Scientist: The target is an RNase H type-1 domain-containing protein from Bacillaceae: MKIRLEILYKPKQGTNQYELSTDFLPIQEALLLSEDIEKTGRATKINYIDETDTTWLKKHLQKYIKSLKEEPHNILVYFDGGYNEEKRMAGVGVAVYFEQNNKYYRLRKNQSLDQLTSNNEAEFAALWLAINELEGLGVHHLPITIKGDSLVVINQAKGEWPCYEEEHTRWLDRIDEKISALGLTVSYESINRAENKEADSLASQALSETNIDATSEVKKY

The starting minibinder is: DEADEKLKAALLKELKALMEKYKDVSPAVKHVVEFIEKEGAKDASNVLEAIDFLRNLVAYERAKAQ

Here is the predicted structure of the unmutated complex.
């Protein structure tokens, strides 16, 4: 979310006031700039206006930015699904990186599933698991990044490639409905397999009946 | 995945031939072909996925048109 300032500015000399405005700035920069301008003693009024033309009280904007840091944010998701045709079993794996209270976290979860029929269906189920884990973390109304190594699944989820199989369409519809209900804006990225090893390992471990569901603090890099 | 660069190159040659053969079958196929030409594929596994997806999409589009 970005904020522009509207400022009524009265120079020390003269009787005129001037209306000044800024470009849209990140909230932290807008607040710092407004405080700097207030220190002049020359701003008779400052309005804080977001990109939807909503006016904010300064104290409410400060409370809002504090709550953003206290809630999970800067969300990065990796997912992978794998299907064992002989066992008729899928393994799905998810890794979620996020920030909260100035700390960095990694959630890792996997699941084995029966009743799936293909590798692509396992990939959709992994994506569904990821969205459910975001819901469980209390993630909402944020831009998020979701990375996977299936070219087909990623491009179908982006809406760039047609999804014509009824099973896969039903998975996508469920996923899209949940994303919309959570108010999420998703950027899907196709990555190579070497960059998705953690999610791949989680999916493989699920097929070997090793269950993982853990959140831990990690370092930023 | 440790896909050989030689394997990726051979698969890319097959993918390009497939795209040229079928690019005008339907608007959906044409869009996917143009997408692949612009964005490319990350590794040999992605190229195989694109080949398989494109063949199946062509079959679907032909069946739908009939």
């Amino acid at each position: 979310m970005k904020i522009r300032l509207e400022i009524l500015y009265k120079p020390k000399q003269g009787t005129n006031q001037y209306e000044l405005s800024t470009d849209f700035l990140p909230i932290q920069e807008a607040l710092l700039l407004s405080e700097d301008i207030e220190k002049t003693g020359r701003a008779t009024k400052i309005n804080y206006i977001d990109e939807t033309d909503t006016t904010w009280l300064k104290k409410h904007l400060q409370k809002y930015i504090k709550s953003l840091k206290e809630e999970p944010h800067n969300i990065l998701v990796y997912f992978d699904g794998g299907y064992n045709e002989e066992k008729r079993m899928a393994g799905v794996g998810v890794a979620v990186y996020f920030e909260q209270n100035n700390k960095y976290y990694r959630l890792r979860k996997n699941q084995s599933l029966d009743q799936l029929t293909s590798n692509n269906e396992a990939e959709f189920a992994a994506l569904w698991l990821a969205i459910n884990e975001l819901e469980g973390l209390g993630v909402h109304h944020l831009p998020i990044t979701i990375k996977g190594d299936s070219l087909v699944v990623i491009n179908q989820a982006k809406g760039e490639w047609p999804c014509y199989e009824e099973e896969h369409t039903r998975w996508l519809d469920r996923i899209d409905e949940k994303i919309s209900a959570l108010g999420l804006t998703v950027s899907y990225e196709s990555i190579n397999r070497a960059e998705n090893k953690e999610a791949d390992s989680l999916a493989s471990q699920a097929l070997s009946e090793t269950n993982i569901d853990a959140t831990s603090e990690v370092k930023k890099y | 995945d440790e896909a050989d660069e030689k394997l990726k190159a051979a698969l890319l040659k097959e993918l390009k031939a497939l795209m040229e053969k079928y690019k005008d079958v339907s608007p959906a196929v044409k869009h996917v072909v143009e997408f692949i030409e612009k964005e490319g594929a990350k590794d040999a596994s992605n190229v195989l996925e694109a080949i398989d997806f494109l063949r199946n999409l062509v079959a679907y589009e032909r069946a739908k048109a009939q």

Colleague: All structures and effects here come from comparing computed models of the complex, not from measurements.

Scientist: Tell me whether p.Leu54Ile affects how the binder binds the target.

Colleague: It seems to: predicted binding weakens. Neither side chain at this helix 3 position steadily touches the target, yet the binder's Phe35, Ile36 and Asn46 lose contacts. Isoleucine branches close to the backbone and may shift how the helices sit together.

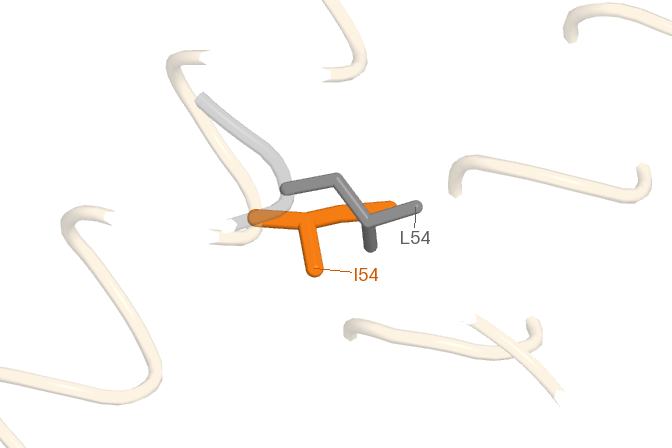
The p.Leu54Ile site, with the old side chain gray and the new one orange; target residues, blue in close-ups, are too distant to appear. Dashes in these pictures mark polar contacts in a single prediction; only those that persist from model to model count as bonds in the text.

Scientist: Does binding survive p.Asp1Leu + p.Ala50Leu + p.Phe53Leu + p.Asn56Thr intact?

Colleague: No, it is predicted to weaken greatly, and the binder cannot be placed reliably. In the baseline, its Phe53 rests against the target's Val152, Trp161, Pro162 and Tyr164. Losing that ring could matter, as could crowding at position 50, but these effects aren't separated.

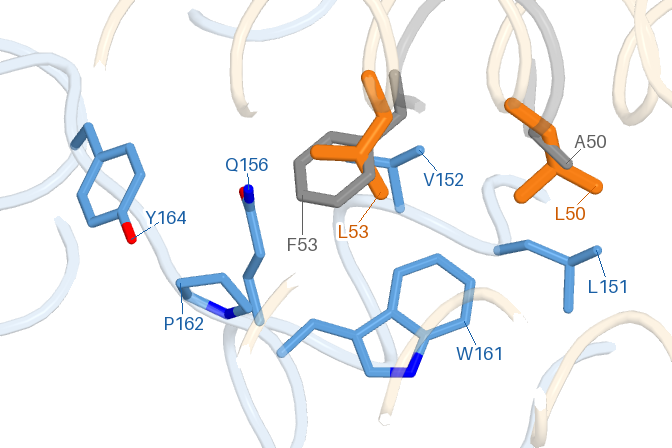
The p.Phe53Leu + p.Ala50Leu replacements near target Leu151, Val152, Trp161, Pro162 and Tyr164.

Scientist: Will p.Phe35His let the binder engage the target more strongly?

Colleague: Yes, more strongly in the model, and this variant becomes the baseline. On helix 2, phenylalanine lies against the target's Asn155, Glu160 and Trp161. Histidine gives up Asn155, keeps the rest and adds a hydrogen bond to Trp161. A polar ring probably suits this partly polar patch better.

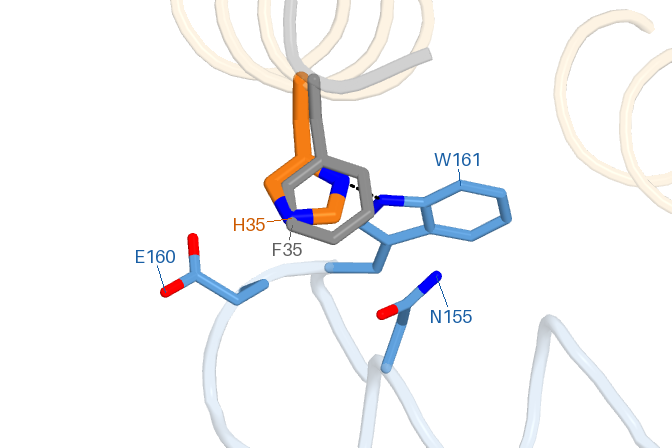
The p.Phe35His replacement beside target Asn155, Glu160 and Trp161.

Scientist: How does p.Lys13Pro + p.Ala28Lys + p.Ile36Val + p.Asn46Gln compare with the baseline in affinity?

Colleague: It is predicted to outperform the baseline, so all four replacements carry forward. On helix 3, the binder's Asn46 leans on target Leu151. The longer glutamine keeps that contact and forms hydrogen bonds to the target's Ser190 and the backbone of Asp149 and Ile191.

Binder position 13 makes no steady contact, Lys28 only grazes target Pro162, and Val36 still meets target Trp161. Glutamine's reach is a plausible explanation, though no variant isolates it.

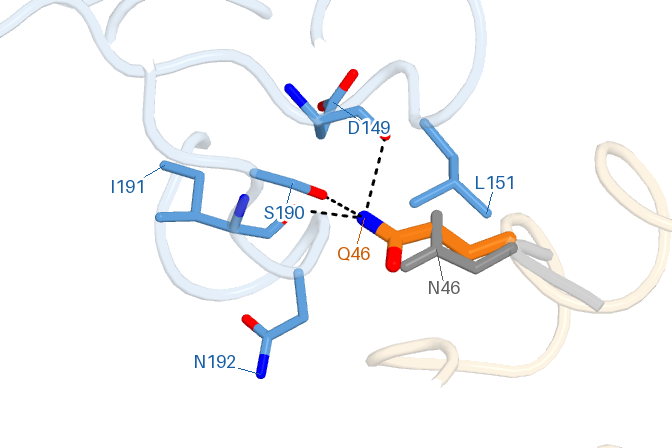
The p.Asn46Gln replacement among target Asp149, Leu151, Ser190, Ile191 and Asn192.

Scientist: Tell me whether p.Lys28Ser + p.Gln46Phe + p.Phe53Tyr affects binding.

Colleague: It seems to: modelled binding weakens sharply. The binder's Phe46 still touches target Leu151 but cannot make glutamine's hydrogen bonds, and the nearby binder loop loses packing against target Ile191 and Asn192. Binder Tyr53 gains a hydrogen bond to the backbone of target Pro162, while position 28 stays marginal. The lost polar contacts may contribute, but the tyrosine could too.

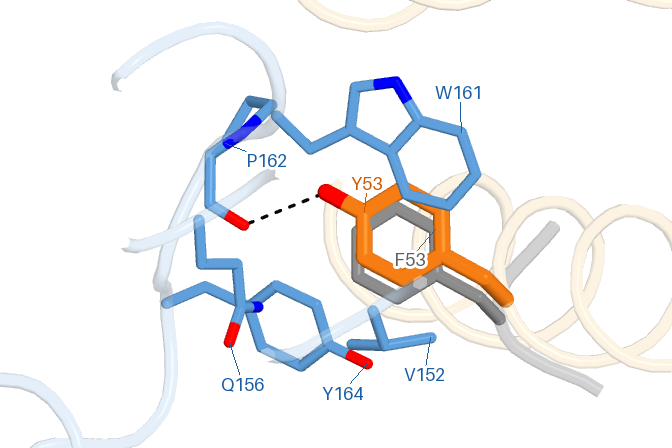
The p.Phe53Tyr replacement with target Val152, Trp161, Pro162 and Tyr164.

Scientist: Does binding survive p.Gln46Ser + p.Phe53Tyr + p.Leu57Ser intact?

Colleague: No, it is expected to weaken. Serine at 46 also lacks glutamine's hydrogen bonds, and Tyr53 again bonds to the target backbone. The binder's Leu57 covers target Pro162 and Tyr164, whereas serine reaches only Tyr164, adding a hydrogen bond there. The new polar contacts apparently don't repay what is lost.

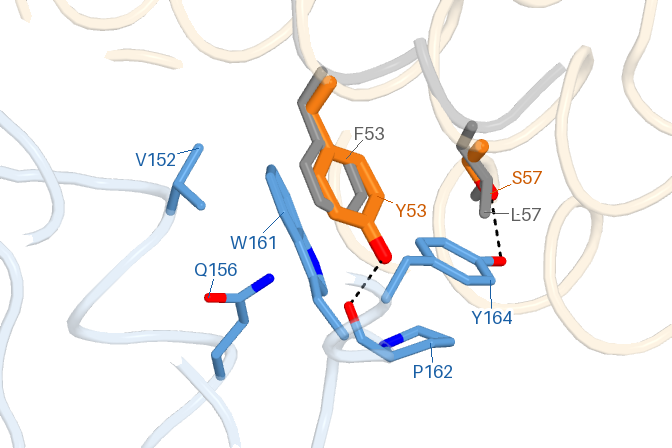
The p.Phe53Tyr + p.Leu57Ser replacements near target Val152, Trp161, Pro162 and Tyr164.

Scientist: Will p.His35Ser let the binder engage more strongly?

Colleague: No, about as strongly, by prediction, so histidine stays. Serine no longer rests on target Glu160, but keeps both packing and hydrogen bonding with target Trp161 and also bonds to Asn155. Other contacts shift too, but this suggests that hydrogen bonding matters more than a ring at position 35.

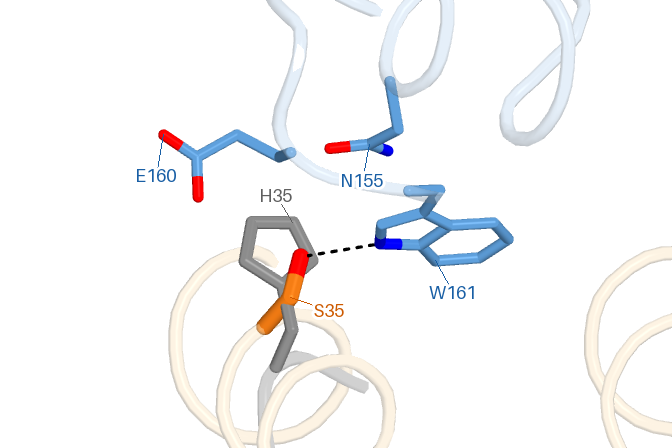
The p.His35Ser replacement beside target Asn155, Glu160 and Trp161.

Scientist: I would like to know how p.Lys42Glu + p.Gln46Glu + p.Glu49Leu + p.Phe53Ile compares with the baseline.

Colleague: Its predicted affinity falls far short, and no trustworthy arrangement of the complex emerges. All four original residues touch the target, from Lys42 at the target's Ser190 to Asn192 stretch across to Phe53 on its hydrophobic patch. Added negative charge near target Asp149 might hurt, as might altered packing, but no single replacement can be blamed.

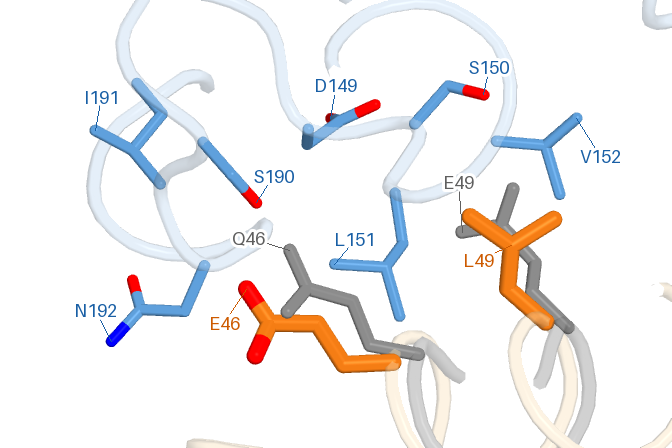
The p.Glu49Leu + p.Gln46Glu replacements, overlaid on the baseline's pose, near target Asp149, Ser150, Leu151, Val152 and Ser190.

Scientist: Tell me whether p.Phe53Val + p.Leu57Phe + p.Tyr60Phe affects binding.

Colleague: It seems to: computed binding is much weaker, and the binder's position becomes uncertain. In the baseline, these helix 3 residues together cover the target's Pro162 and Tyr164. Shrinking one while enlarging the next may spoil the fit, even though all the new side chains are hydrophobic.

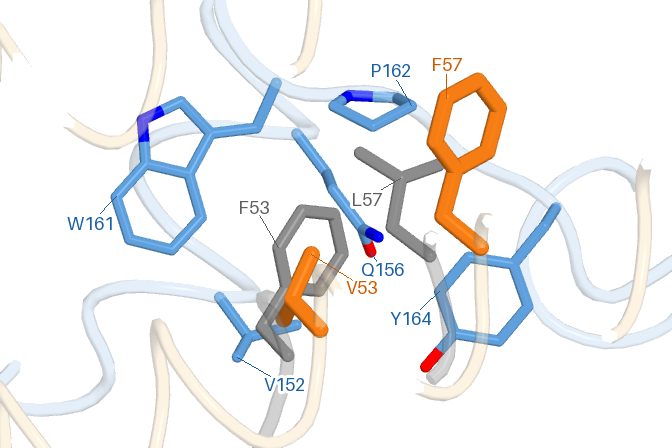
The p.Phe53Val + p.Leu57Phe replacements with target Val152, Trp161, Pro162 and Tyr164.

Scientist: Does binding survive p.Leu7Arg + p.Glu34Asp + p.Tyr60His intact?

Colleague: Yes, and it is predicted to improve, making this the new baseline. The binder's His60 sits against target Tyr164, as tyrosine does, and positions 7 and 34 have no lasting target contact before or after. Binder Phe53 even loses touch with that Tyr164. The contacts don't explain the gain.

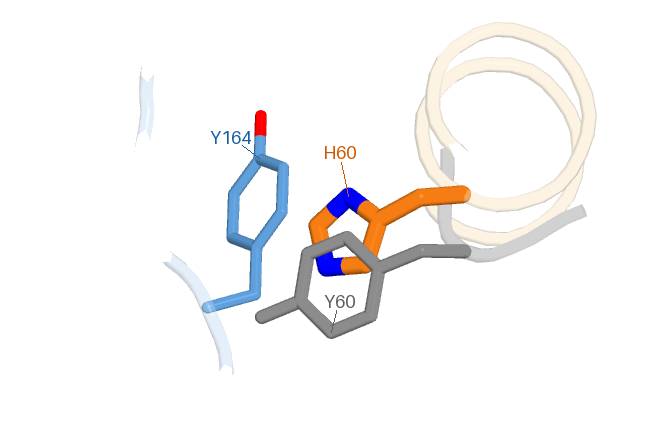
The p.Tyr60His replacement beside target Tyr164.

Scientist: Will p.Lys28Asn + p.Ser45Asp + p.His60Lys let the binder engage more strongly?

Colleague: No, modelled binding is about as strong, and the baseline stands. The binder's Asp45 forms a salt bridge with target Arg193 in place of serine's hydrogen bond. Asn28 turns a glancing contact with target Tyr164 into a hydrogen bond, and binder Lys60 keeps the packing there. Such polar gains may be offset by the cost of shedding water.

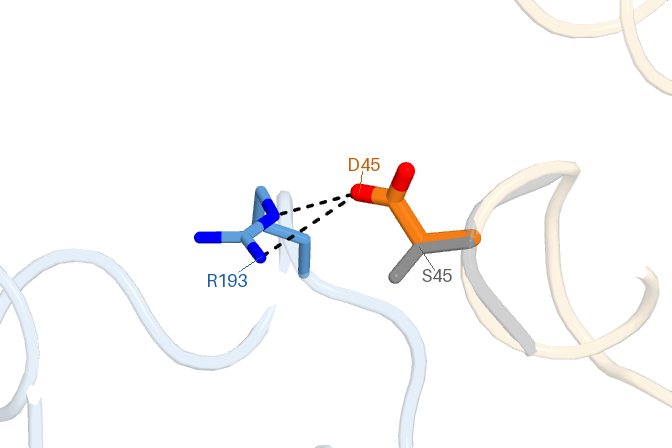
The p.Ser45Asp replacement beside target Arg193.

Scientist: How does the p.Val36Ile variant compare with the baseline in affinity?

Colleague: The predictions match closely, and valine stays. Both side chains reach from helix 2 to target Trp161, so the extra carbon appears to add little.

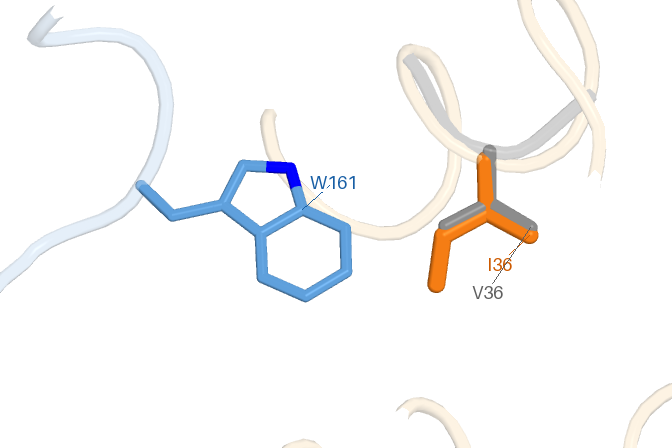
The p.Val36Ile replacement beside target Trp161.

Scientist: Tell me whether p.Glu49Leu affects binding.

Colleague: It seems to: predicted binding drops steeply. From helix 3, the binder's Glu49 nestles against target Ser150, Leu151 and Val152, hydrogen bonding to the serine and to the backbone of the latter residues. Leucine retains only packing on Ser150, and binder Gln46 loses its bond to the backbone of target Asp149. A bulky nonpolar group may be poorly suited to these polar atoms.

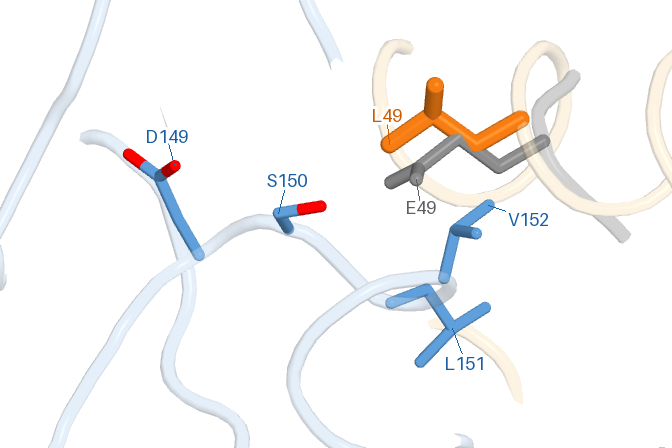
The p.Glu49Leu replacement with target Asp149, Ser150, Leu151 and Val152.

Scientist: Does binding survive p.Glu49Gly intact?

Colleague: Yes, essentially intact in the model, though the baseline keeps glutamate. Glycine merely brushes target Val152, so lost glutamate bonds cannot alone explain the leucine result. Perhaps leucine shields polar atoms without satisfying them, or disturbs binder Gln46, whereas glycine leaves room for water and lets Gln46 keep its bonds.

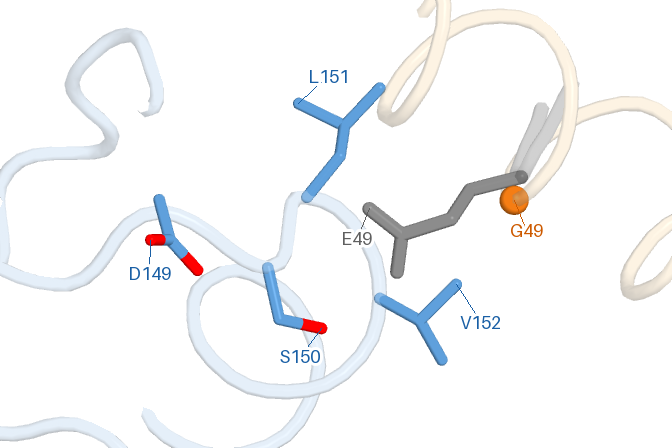
The p.Glu49Gly replacement with target Asp149, Ser150, Leu151 and Val152.

Scientist: Will p.Leu57Pro let the binder engage more strongly?

Colleague: No, far less strongly, by prediction. Leucine's contacts with target Pro162 and Tyr164 vanish, and binder His35 stops packing against target Trp161. Proline lacks the backbone hydrogen that a helix relies on, so it may distort helix 3 as well as remove a hydrophobic contact.

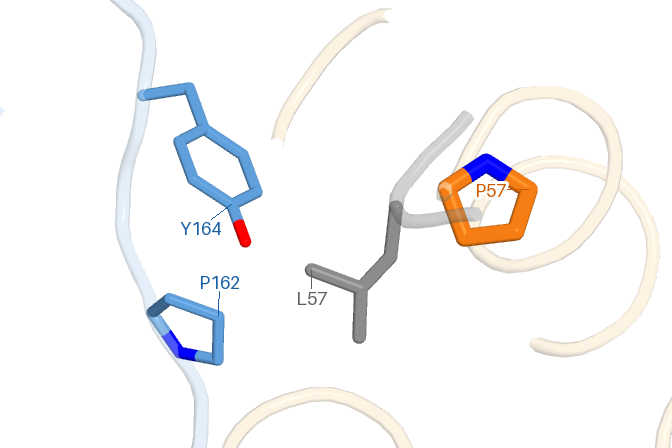
The p.Leu57Pro replacement near target Pro162 and Tyr164.

Scientist: Which design is best overall?

Colleague: The one carrying p.Leu7Arg + p.Lys13Pro + p.Ala28Lys + p.Glu34Asp + p.Phe35His + p.Ile36Val + p.Asn46Gln + p.Tyr60His. It is predicted to bind far better than the starting design, with a confidently modelled interface.

Its sequence is: DEADEKRKAALLPELKALMEKYKDVSPKVKHVVDHVEKEGAKDASQVLEAIDFLRNLVAHERAKAQ

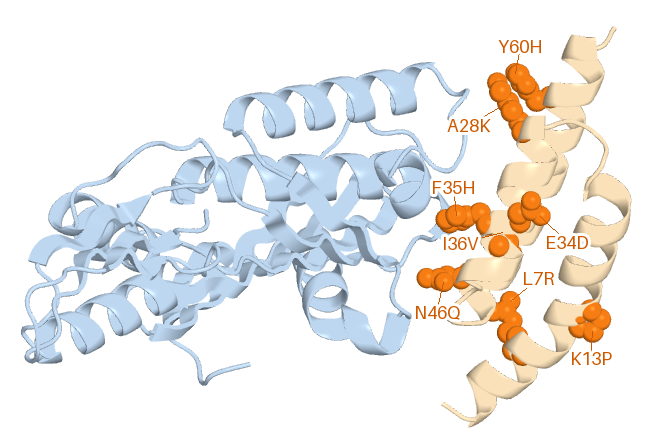
The whole final complex, with the target pale blue, the binder pale orange and side chains that differ from the start as orange spheres.

Scientist: What does this target want from a binder?

Colleague: The predictions favor hydrophobic cover over the target's Val152, Trp161, Pro162 and Tyr164, supplied by the binder's Val32, valine or isoleucine at 36, Phe53 and Leu57. Binder position 60 keeps its contact with several kinds of side chain. At 35, they favor histidine or serine, which can hydrogen bond to target Trp161.

On the polar side, they favor glutamine at 46, spanning target Asp149, Ser190 and Ile191, with the binder's Lys42, Asp43 and Ser45 meeting the target's Ser190 to Arg193 stretch. Position 49 accepts glutamate or glycine.

The clearest things to avoid are leucine at 49 and proline at 57. Every variant replacing the binder's Phe53 or Gln46 also fares worse, though always alongside other replacements. An added hydrogen bond or salt bridge is no guarantee of stronger predicted binding.